# Fitting a minibinder to a MerR family regulator

Our target is a MerR family transcriptional regulator from Actinomycetes, possibly just one domain of it. We approach a largely helical patch of its surface with a 69-residue minibinder.

Here is the target: MRIGELARRTGASVRSLRYYEEQGLLTSSRSASGQRRFTPDQVERVACIRQLYAAGLSSRTIYDLMPCSESPSPENSDRALERMERERERLTASIAELARARDALDGLMVLNRTDRAGLVDAAPR

And here is the starting binder: SKLEELLAEFLEFAKELGFNRISDEELKNIVLDALVKVMEENPDEDDGSEPFIDEVFFQAIRIAQEIQQ

Modelled complex:
């Protein structure tokens, strides 16, 4: 498929897809006319990349986490497992941070509703 | 204006890449600095072309990543 169809199917902008390719997260082939071509498998890959960016992960971290890295290490499986464990711990911390941000927003929404109802005589706990 | 459109597009681009800890005002300043730099390095480029805008945005994102680290 062409880059425009990939953008429509994933909700990513065409500029974001070009950025993913520049970062080594996404690869295209070229048609006979030199146009970028993508496969249906890459729809799922783009969806995953978008979720990881939305979680606040860097391009470098996403590159390290995705199995089809263009520069795979020839190192043994023990080193690969240790890297994956470290990345998993970083993801767990990011999830906790996002959960705290969500909870803080929820609290502000409650306060906003309470303030509209009037807070002079109430001492909620 | 063309400048206002570029700034709005960059804010959407940066948001899509998860830059939540940098204010909109700071993101605008980052892309403006990148724009000036790319124009100075490429004085003969069509500044409305997609490759030119890509270069500006990608440089701006590199700066934003260093700030958020």
């Amino acid at each position: 498929m062409r880059i425009g169809e990939l953008a429509r199917r994933t909700g990513a902008s065409v500029r974001s897809l070009r950025y993913y390719e520049e970062q080594g997260l996404l690869t295209s082939s070229r048609s006979a006319s030199g146009q970028r071509r993508f496969t249906p498998d890459q729809v799922e890959r783009v969806a995953c990349i978008r979720q990881l960016y939305a979680a606040g992960l860097s391009s470098r971290t996403i590159y390290d986490l995705m199995p089809c890295s263009e520069s795979p290490s020839p190192e043994n499986s023990d080193r690969a497992l240790e890297r994956m464990e470290r990345e998993r711990e970083r993801l767990t911390a990011s999830i906790a941070e996002l959960a705290r941000a969500r909870d803080a927003l929820d609290g502000l929404m409650v306060l906003n509703r309470t303030d509209r109802a009037g807070l002079v005589d109430a001492a909620p706990r | 204006s063309k400048l206002e459109e570029l700034l709005a597009e960059f804010l959407e681009f940066a948001k899509e890449l998860g830059f939540n800890r940098i204010s909109d005002e700071e993101l605008k300043n980052i892309v403006l600095d990148a724009l000036v730099k790319v124009m100075e390095e490429n004085p003969d480029e069509d500044d409305g072309s997609e490759p030119f805008i890509d270069e500006v945005f990608f440089q701006a994102i590199r700066i934003a990543q260093e700030i958020q680290q």

The target's site includes Arg15, Ser16, Arg18, Tyr19, Glu22, Tyr53 and Ser59 in helices, along with Ser13 and Ser58 in loops. The binder faces it with its first and third helices.

Every structure here is predicted, and every verdict on binding is computed from those structures rather than measured. Each design modifies the best one so far, which we call the incumbent. Replacements always refer to the binder.

## p.Glu9Phe

We begin in the first helix, where Glu9 forms a salt bridge with the target's Arg15. The p.Glu9Phe variant's affinity probably sinks far below the incumbent's. The model cannot place this binder reliably, so we have no new contacts to inspect. Losing the charge could matter, but so could putting a bulky, hydrophobic ring in a polar spot.

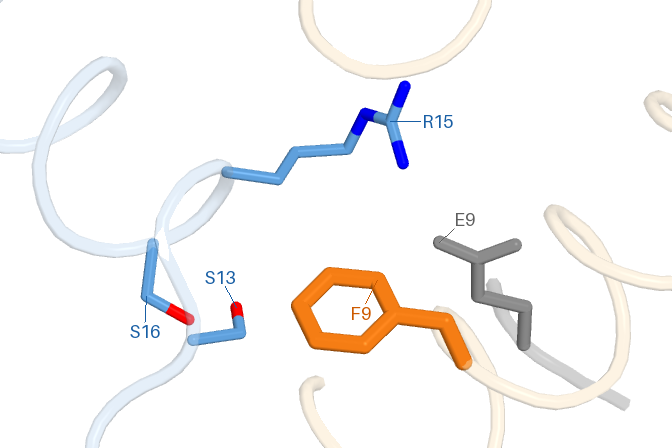
The p.Glu9Phe replacement near target Ser13, Arg15 and Ser16, with the old side chain gray, the new one orange and target residues blue. Here and below, any dashes link polar atoms that lie close in one sampled model; some don't hold up in repeat predictions, and the text doesn't count them.

## p.Glu9Gln/p.Val36Gly

Now Arg15's partner Glu9 becomes glutamine, while Val36, in the second helix and without steady target contact, becomes glycine. The pair is likely a wash for binding, and the incumbent stays. Gln9 only grazes Arg15, Gly36 makes no lasting contact, and the binder's Phe58 gains one with Arg15. This salt bridge seems dispensable, so phenylalanine's trouble was probably its bulk or hydrophobicity.

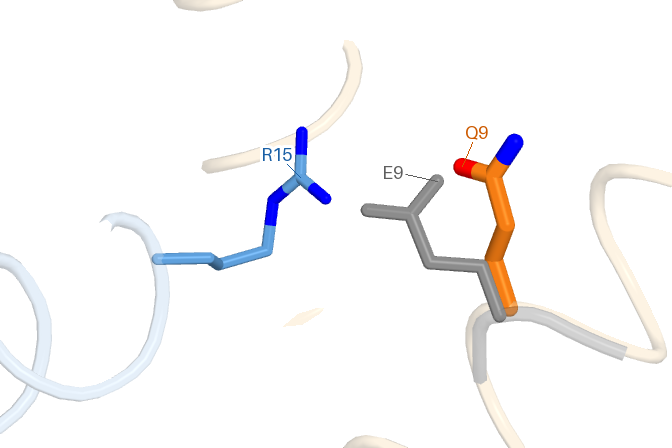
The p.Glu9Gln replacement beside target Arg15.

## p.Glu16Tyr

Further along the first helix, Glu16 hydrogen bonds to the target's Ser13 and Ser16, including the Ser13 backbone. Predicted affinity after p.Glu16Tyr stands far below the incumbent's. No trustworthy binding arrangement emerges. A compact carboxylate can accept several hydrogen bonds at once, a job that a ring with one hydroxyl presumably cannot take over.

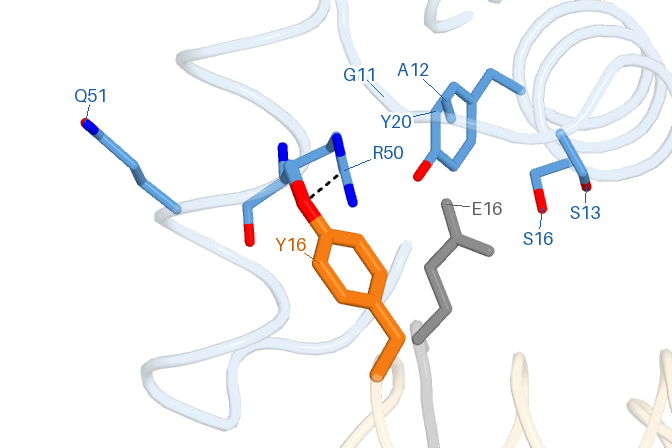
The p.Glu16Tyr replacement among target residues including Ser13, Ser16, Tyr20 and Arg50.

## p.Phe13Val/p.Glu50Asp

Phe13, in the first helix, rests against the target's Arg15, Ser16 and Tyr19. Glu50, in the third, forms salt bridges with Arg15 and Arg18. Were the binder to take on p.Phe13Val/p.Glu50Asp, the expected result would be a loss of binding. Asp50 keeps both bridges and adds contacts, including a backbone hydrogen bond with Arg15. Val13 reaches only Arg15, and the binder's Arg62 loses its bridge to target Glu22. The missing ring is a plausible culprit, though we cannot separate the two replacements.

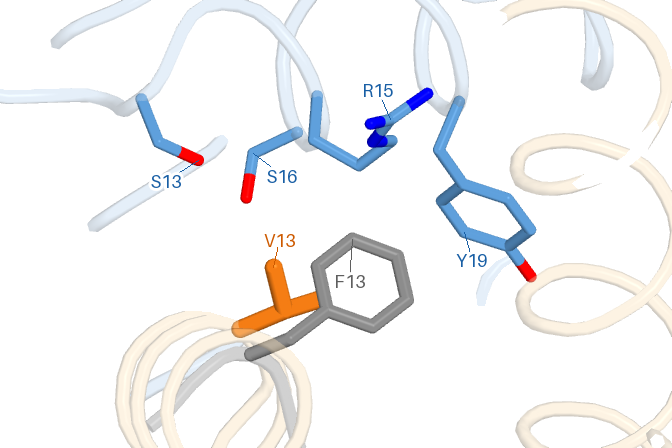
The p.Phe13Val replacement with target Ser13, Arg15, Ser16 and Tyr19.

## p.Phe13Leu

Here Phe13, the ring against Arg15, Ser16 and Tyr19, changes on its own. In the predictions, the binder bearing p.Phe13Leu greatly underperforms the incumbent. Leucine retains only Ser16. Hydrophobicity alone appears insufficient, and a flat aromatic face may be what suits the neighboring arginine and tyrosine.

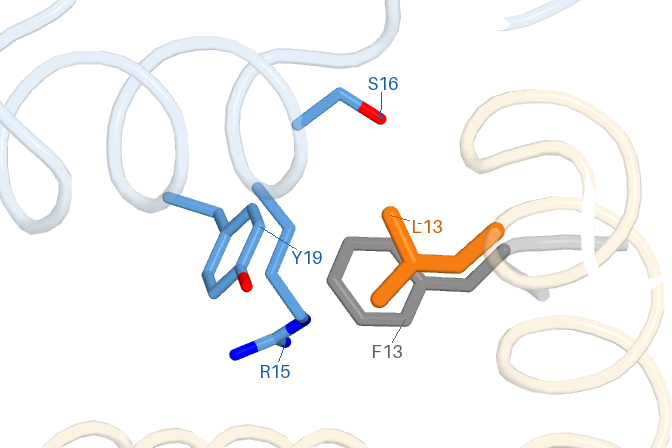
The p.Phe13Leu replacement beside target Arg15, Ser16 and Tyr19.

## p.Glu9Gln/p.Phe13Ile

Next we change both of the first helix's partners for Arg15, the acid Glu9 and the ring Phe13. Introduced into this binder, p.Glu9Gln/p.Phe13Ile is a large predicted setback for binding. Gln9 just brushes Arg15, while Ile13 keeps Arg15 but leaves Ser16 and Tyr19. Since Gln9 was tolerated in another pairing, suspicion falls on isoleucine. The contacts don't explain why this costs more than the valine design.

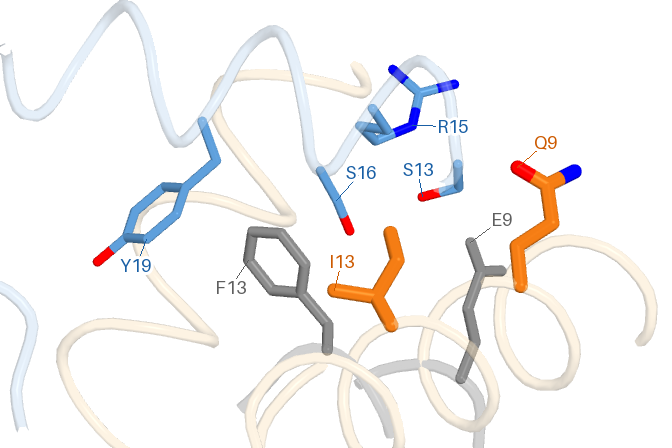
The p.Glu9Gln/p.Phe13Ile replacements near target Ser13, Arg15, Ser16 and Tyr19.

## p.Pro51Glu

Pro51 sits early in the third helix and has no steady contact with the target. The p.Pro51Glu variant's affinity probably rises above the incumbent's, and we carry it forward. Glu51 makes no steady contact either, so the contacts cannot account for the gain. Perhaps glutamate favors the local helix geometry, or its charge complements an arginine-bearing site from a distance.

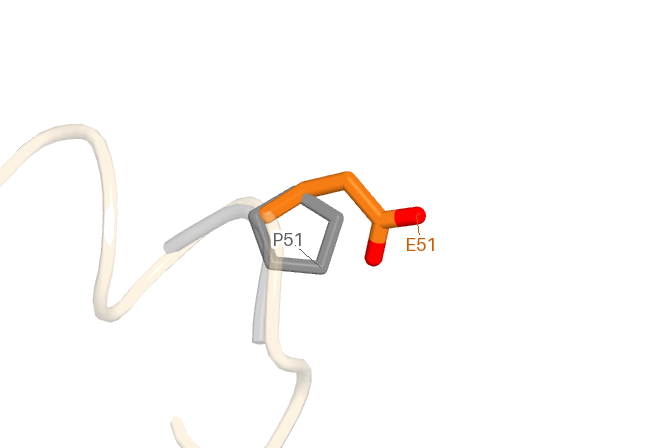
The p.Pro51Glu replacement, with no target residue close enough to be drawn.

## p.Phe58Met

Midway along the third helix, Phe58 lies against the target's Arg18, Tyr19 and Glu22. For binding, p.Phe58Met is likely a major setback. Methionine keeps only Glu22, and over in the first helix, Glu16 loses its hydrogen bonds to target Ser13. That distant effect suggests the rigid ring helps seat the whole binder, as a flexible chain cannot.

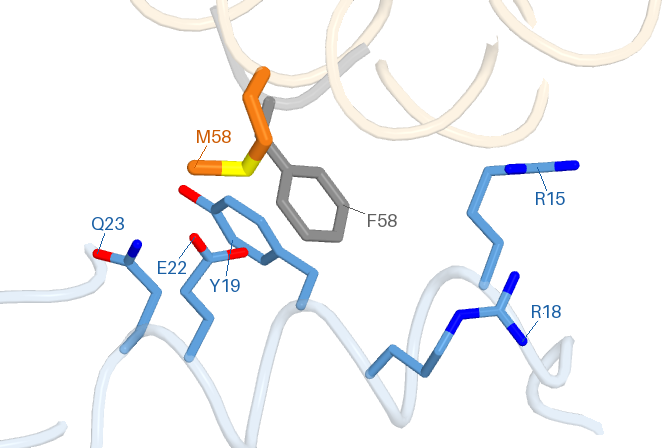
The p.Phe58Met replacement among target Arg15, Arg18, Tyr19, Glu22 and Gln23.

## p.Phe13Trp/p.Glu50Asp

We return to Phe13, against Arg15, Ser16 and Tyr19, and to Glu50, bridging Arg15 and Arg18. Modelled affinity after p.Phe13Trp/p.Glu50Asp stands below the incumbent's. Tryptophan keeps all three neighbors and adds a hydrogen bond to Ser16, but Asp50 has no steady contact. The binder's Ile53 leaves Arg15, Asp54 stops nestling against Arg18, and Glu16 loses a salt bridge that the incumbent makes with target Arg50. Asp50 reached both its arginines when paired with valine, so the larger ring may be nudging the binder aside, though neither replacement is isolated.

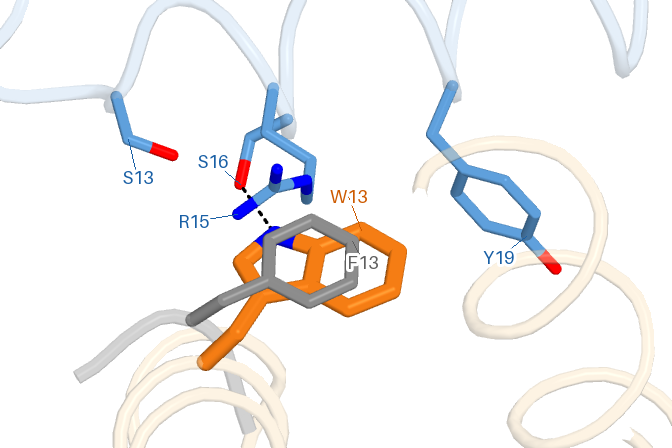
The p.Phe13Trp replacement with target Ser13, Arg15, Ser16 and Tyr19.

## p.Gln65Glu

Late in the third helix, Gln65 hydrogen bonds to the target's Tyr19. Were the binder to take on p.Gln65Glu, we would expect essentially no change in binding, so the incumbent stays. Glu65 instead bonds to the side chain and backbone of target Ser59. Meanwhile Glu16's bridge to Arg50 and Asp54's close fit against Arg18 disappear. Gains and losses seem to cancel.

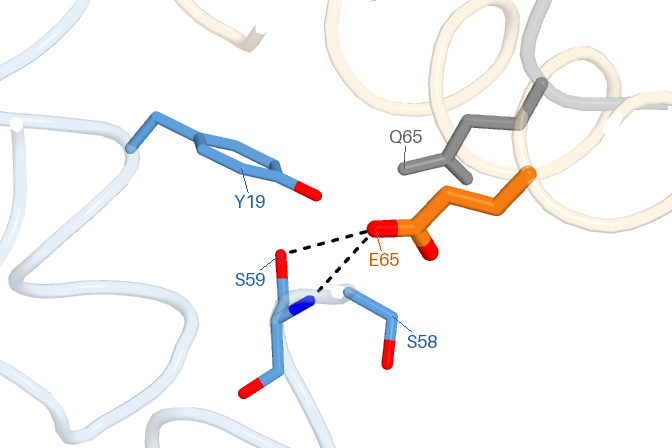
The p.Gln65Glu replacement near target Tyr19, Ser58 and Ser59.

## p.Ile61Ala/p.Gln65Glu

Ile61 and Gln65, one helical turn apart, both meet the target's Tyr19, the first by nonpolar contact and the second by a hydrogen bond. The binder bearing p.Ile61Ala/p.Gln65Glu is predicted to outperform the incumbent, and both replacements join Glu51.

Ala61 still touches Tyr19. Glu65 now bonds to Tyr19 as well as Ser59's side chain and backbone, and sits snugly against that serine. Phe58 gains Arg15, although Glu16 loses Arg50. Because Glu65 alone was neutral, alanine evidently contributes, by itself or in concert with it. The smaller side chain may let the helix settle where glutamate reaches both partners.

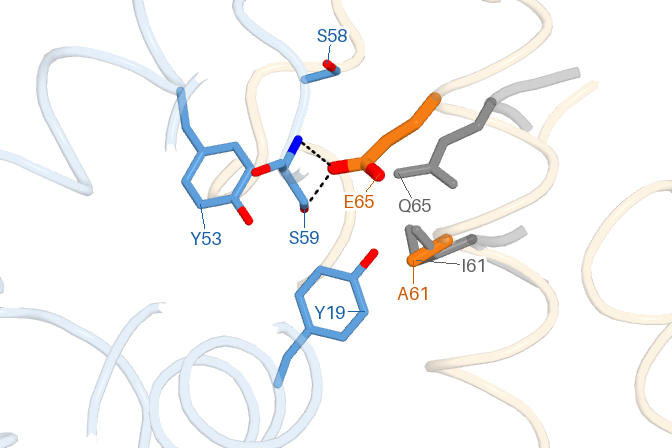
The p.Ile61Ala/p.Gln65Glu replacements with target Tyr19, Tyr53, Ser58 and Ser59.

## p.Gln69His

The binder's terminal residue, Gln69, lies beyond the third helix and leans on the target's Ser58. Introduced into this binder, p.Gln69His is a computed setback for binding. Histidine touches the same serine, so the contacts offer no explanation. Possibly flexible glutamine fits this loop more comfortably than a ring.

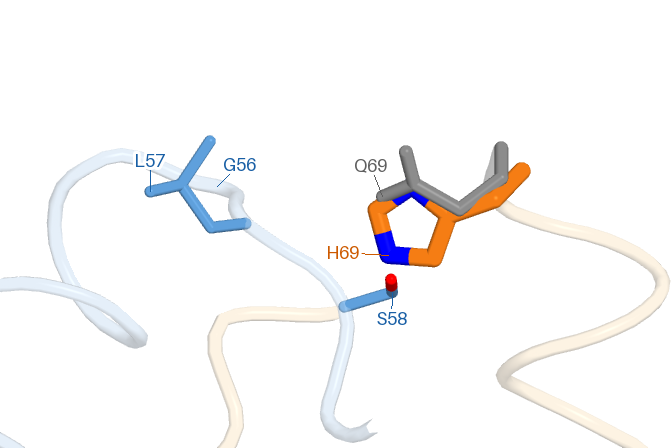
The p.Gln69His replacement beside target Gly56, Leu57 and Ser58.

## p.Asp54Ser

Back in the third helix, Asp54 forms salt bridges with both Arg15 and Arg18. The p.Asp54Ser variant's affinity probably sinks below the incumbent's. Serine manages a hydrogen bond to Arg18, and the binder's Arg62 regains its bridge to target Glu22. Apparently these do not make up for a negative charge serving two arginines.

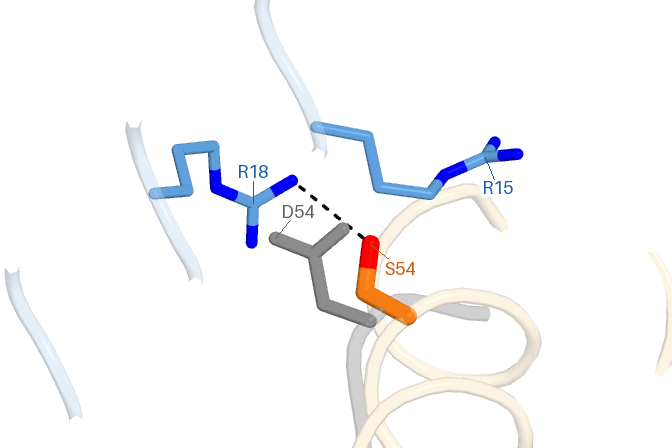
The p.Asp54Ser replacement with target Arg15 and Arg18.

## p.Phe57Ala

One turn on, Phe57 presses against the target's Arg15. We find that p.Phe57Ala is likely a setback for binding. Alanine scarcely reaches the arginine, and Phe58 loses it too, although the bridge from Arg62 to Glu22 returns. Arginine has a hydrocarbon stem and a flat tip, and the ring probably gives them a surface to lie on.

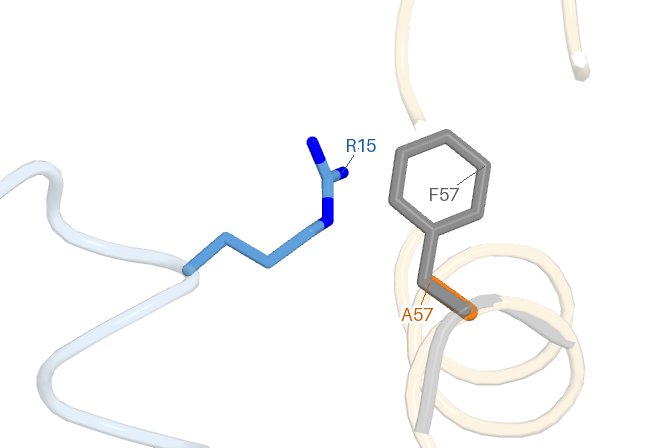
The p.Phe57Ala replacement beside target Arg15.

## p.Phe57Asp

Now that same ring against Arg15 gives way to an acid. Predicted affinity after p.Phe57Asp stands far below the incumbent's. Asp57 does form a salt bridge with Arg15, but Glu50 and Asp54 lose theirs to it, and Phe58 loses contact with it as well. The new acid seems to compete with the existing ones while also removing the aromatic surface, which would explain why it costs more than alanine.

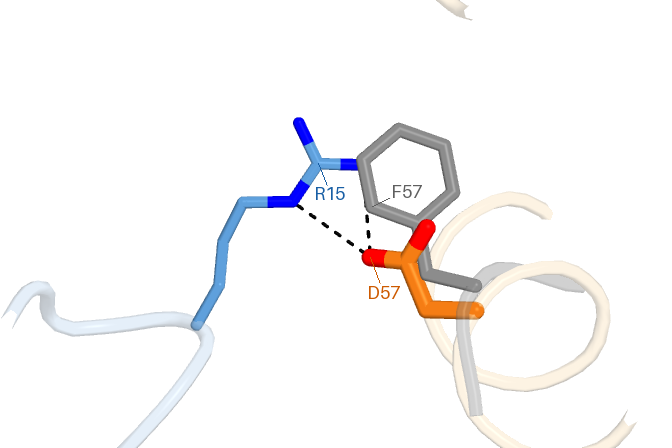
The p.Phe57Asp replacement beside target Arg15.

## p.Phe13Leu/p.Glu65Ile

Here we change Phe13, against Arg15, Ser16 and Tyr19, together with Glu65, which bonds to Tyr19 and Ser59. Were the binder to take on p.Phe13Leu/p.Glu65Ile, the expected result would be a severe loss of binding. The model finds no dependable placement. Isoleucine's side chain cannot hydrogen bond, but Leu13 was already very damaging alone, so we cannot assign Ile65 a cost.

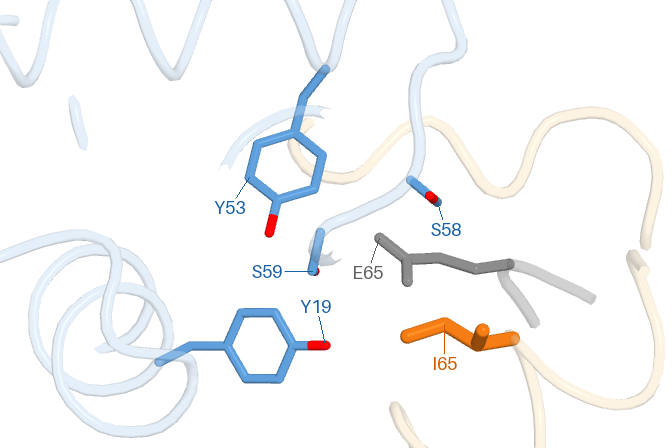
The p.Glu65Ile replacement near target Tyr19, Tyr53, Ser58 and Ser59.

## What this target wants

The best design overall is p.Pro51Glu/p.Ile61Ala/p.Gln65Glu. It is predicted to bind better than the starting binder, with a confidently modelled interface.

Its sequence is: SKLEELLAEFLEFAKELGFNRISDEELKNIVLDALVKVMEENPDEDDGSEEFIDEVFFQAARIAEEIQQ

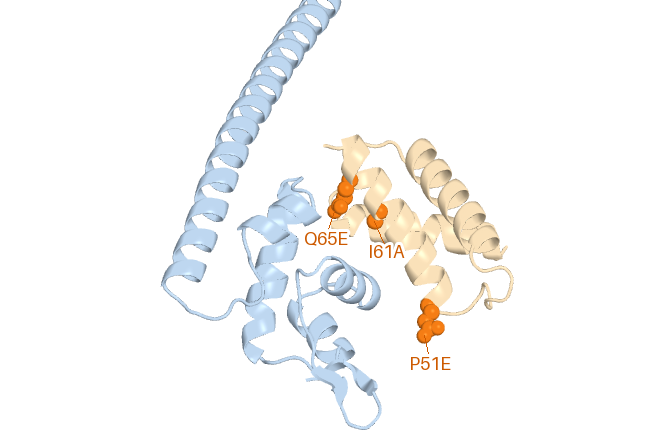
The whole final complex, with the target pale blue, the binder pale orange and the side chains that differ from the start shown as orange spheres.

The predictions favor phenylalanines at binder positions 13, 57 and 58, gathered around the target's Arg15, Arg18 and Tyr19. Leu17 and Ile53 add nonpolar contacts, though neither was varied.

Around those rings, they favor well-placed acids: Glu16 for the target's Ser13 and Ser16, and Asp54 for Arg15 and Arg18. Glu50 bridges the same arginines but was never changed alone. They also favor small Ala61 paired with Glu65 at Tyr19 and Ser59, glutamate over proline at 51, and glutamine over histidine at 69. Position 9 appears content with glutamate or glutamine.

The models warn against the bulky rings tried at 9 and 16, against trading the three phenylalanines for non-aromatic side chains, and against adding a salt bridge that displaces those already holding Arg15.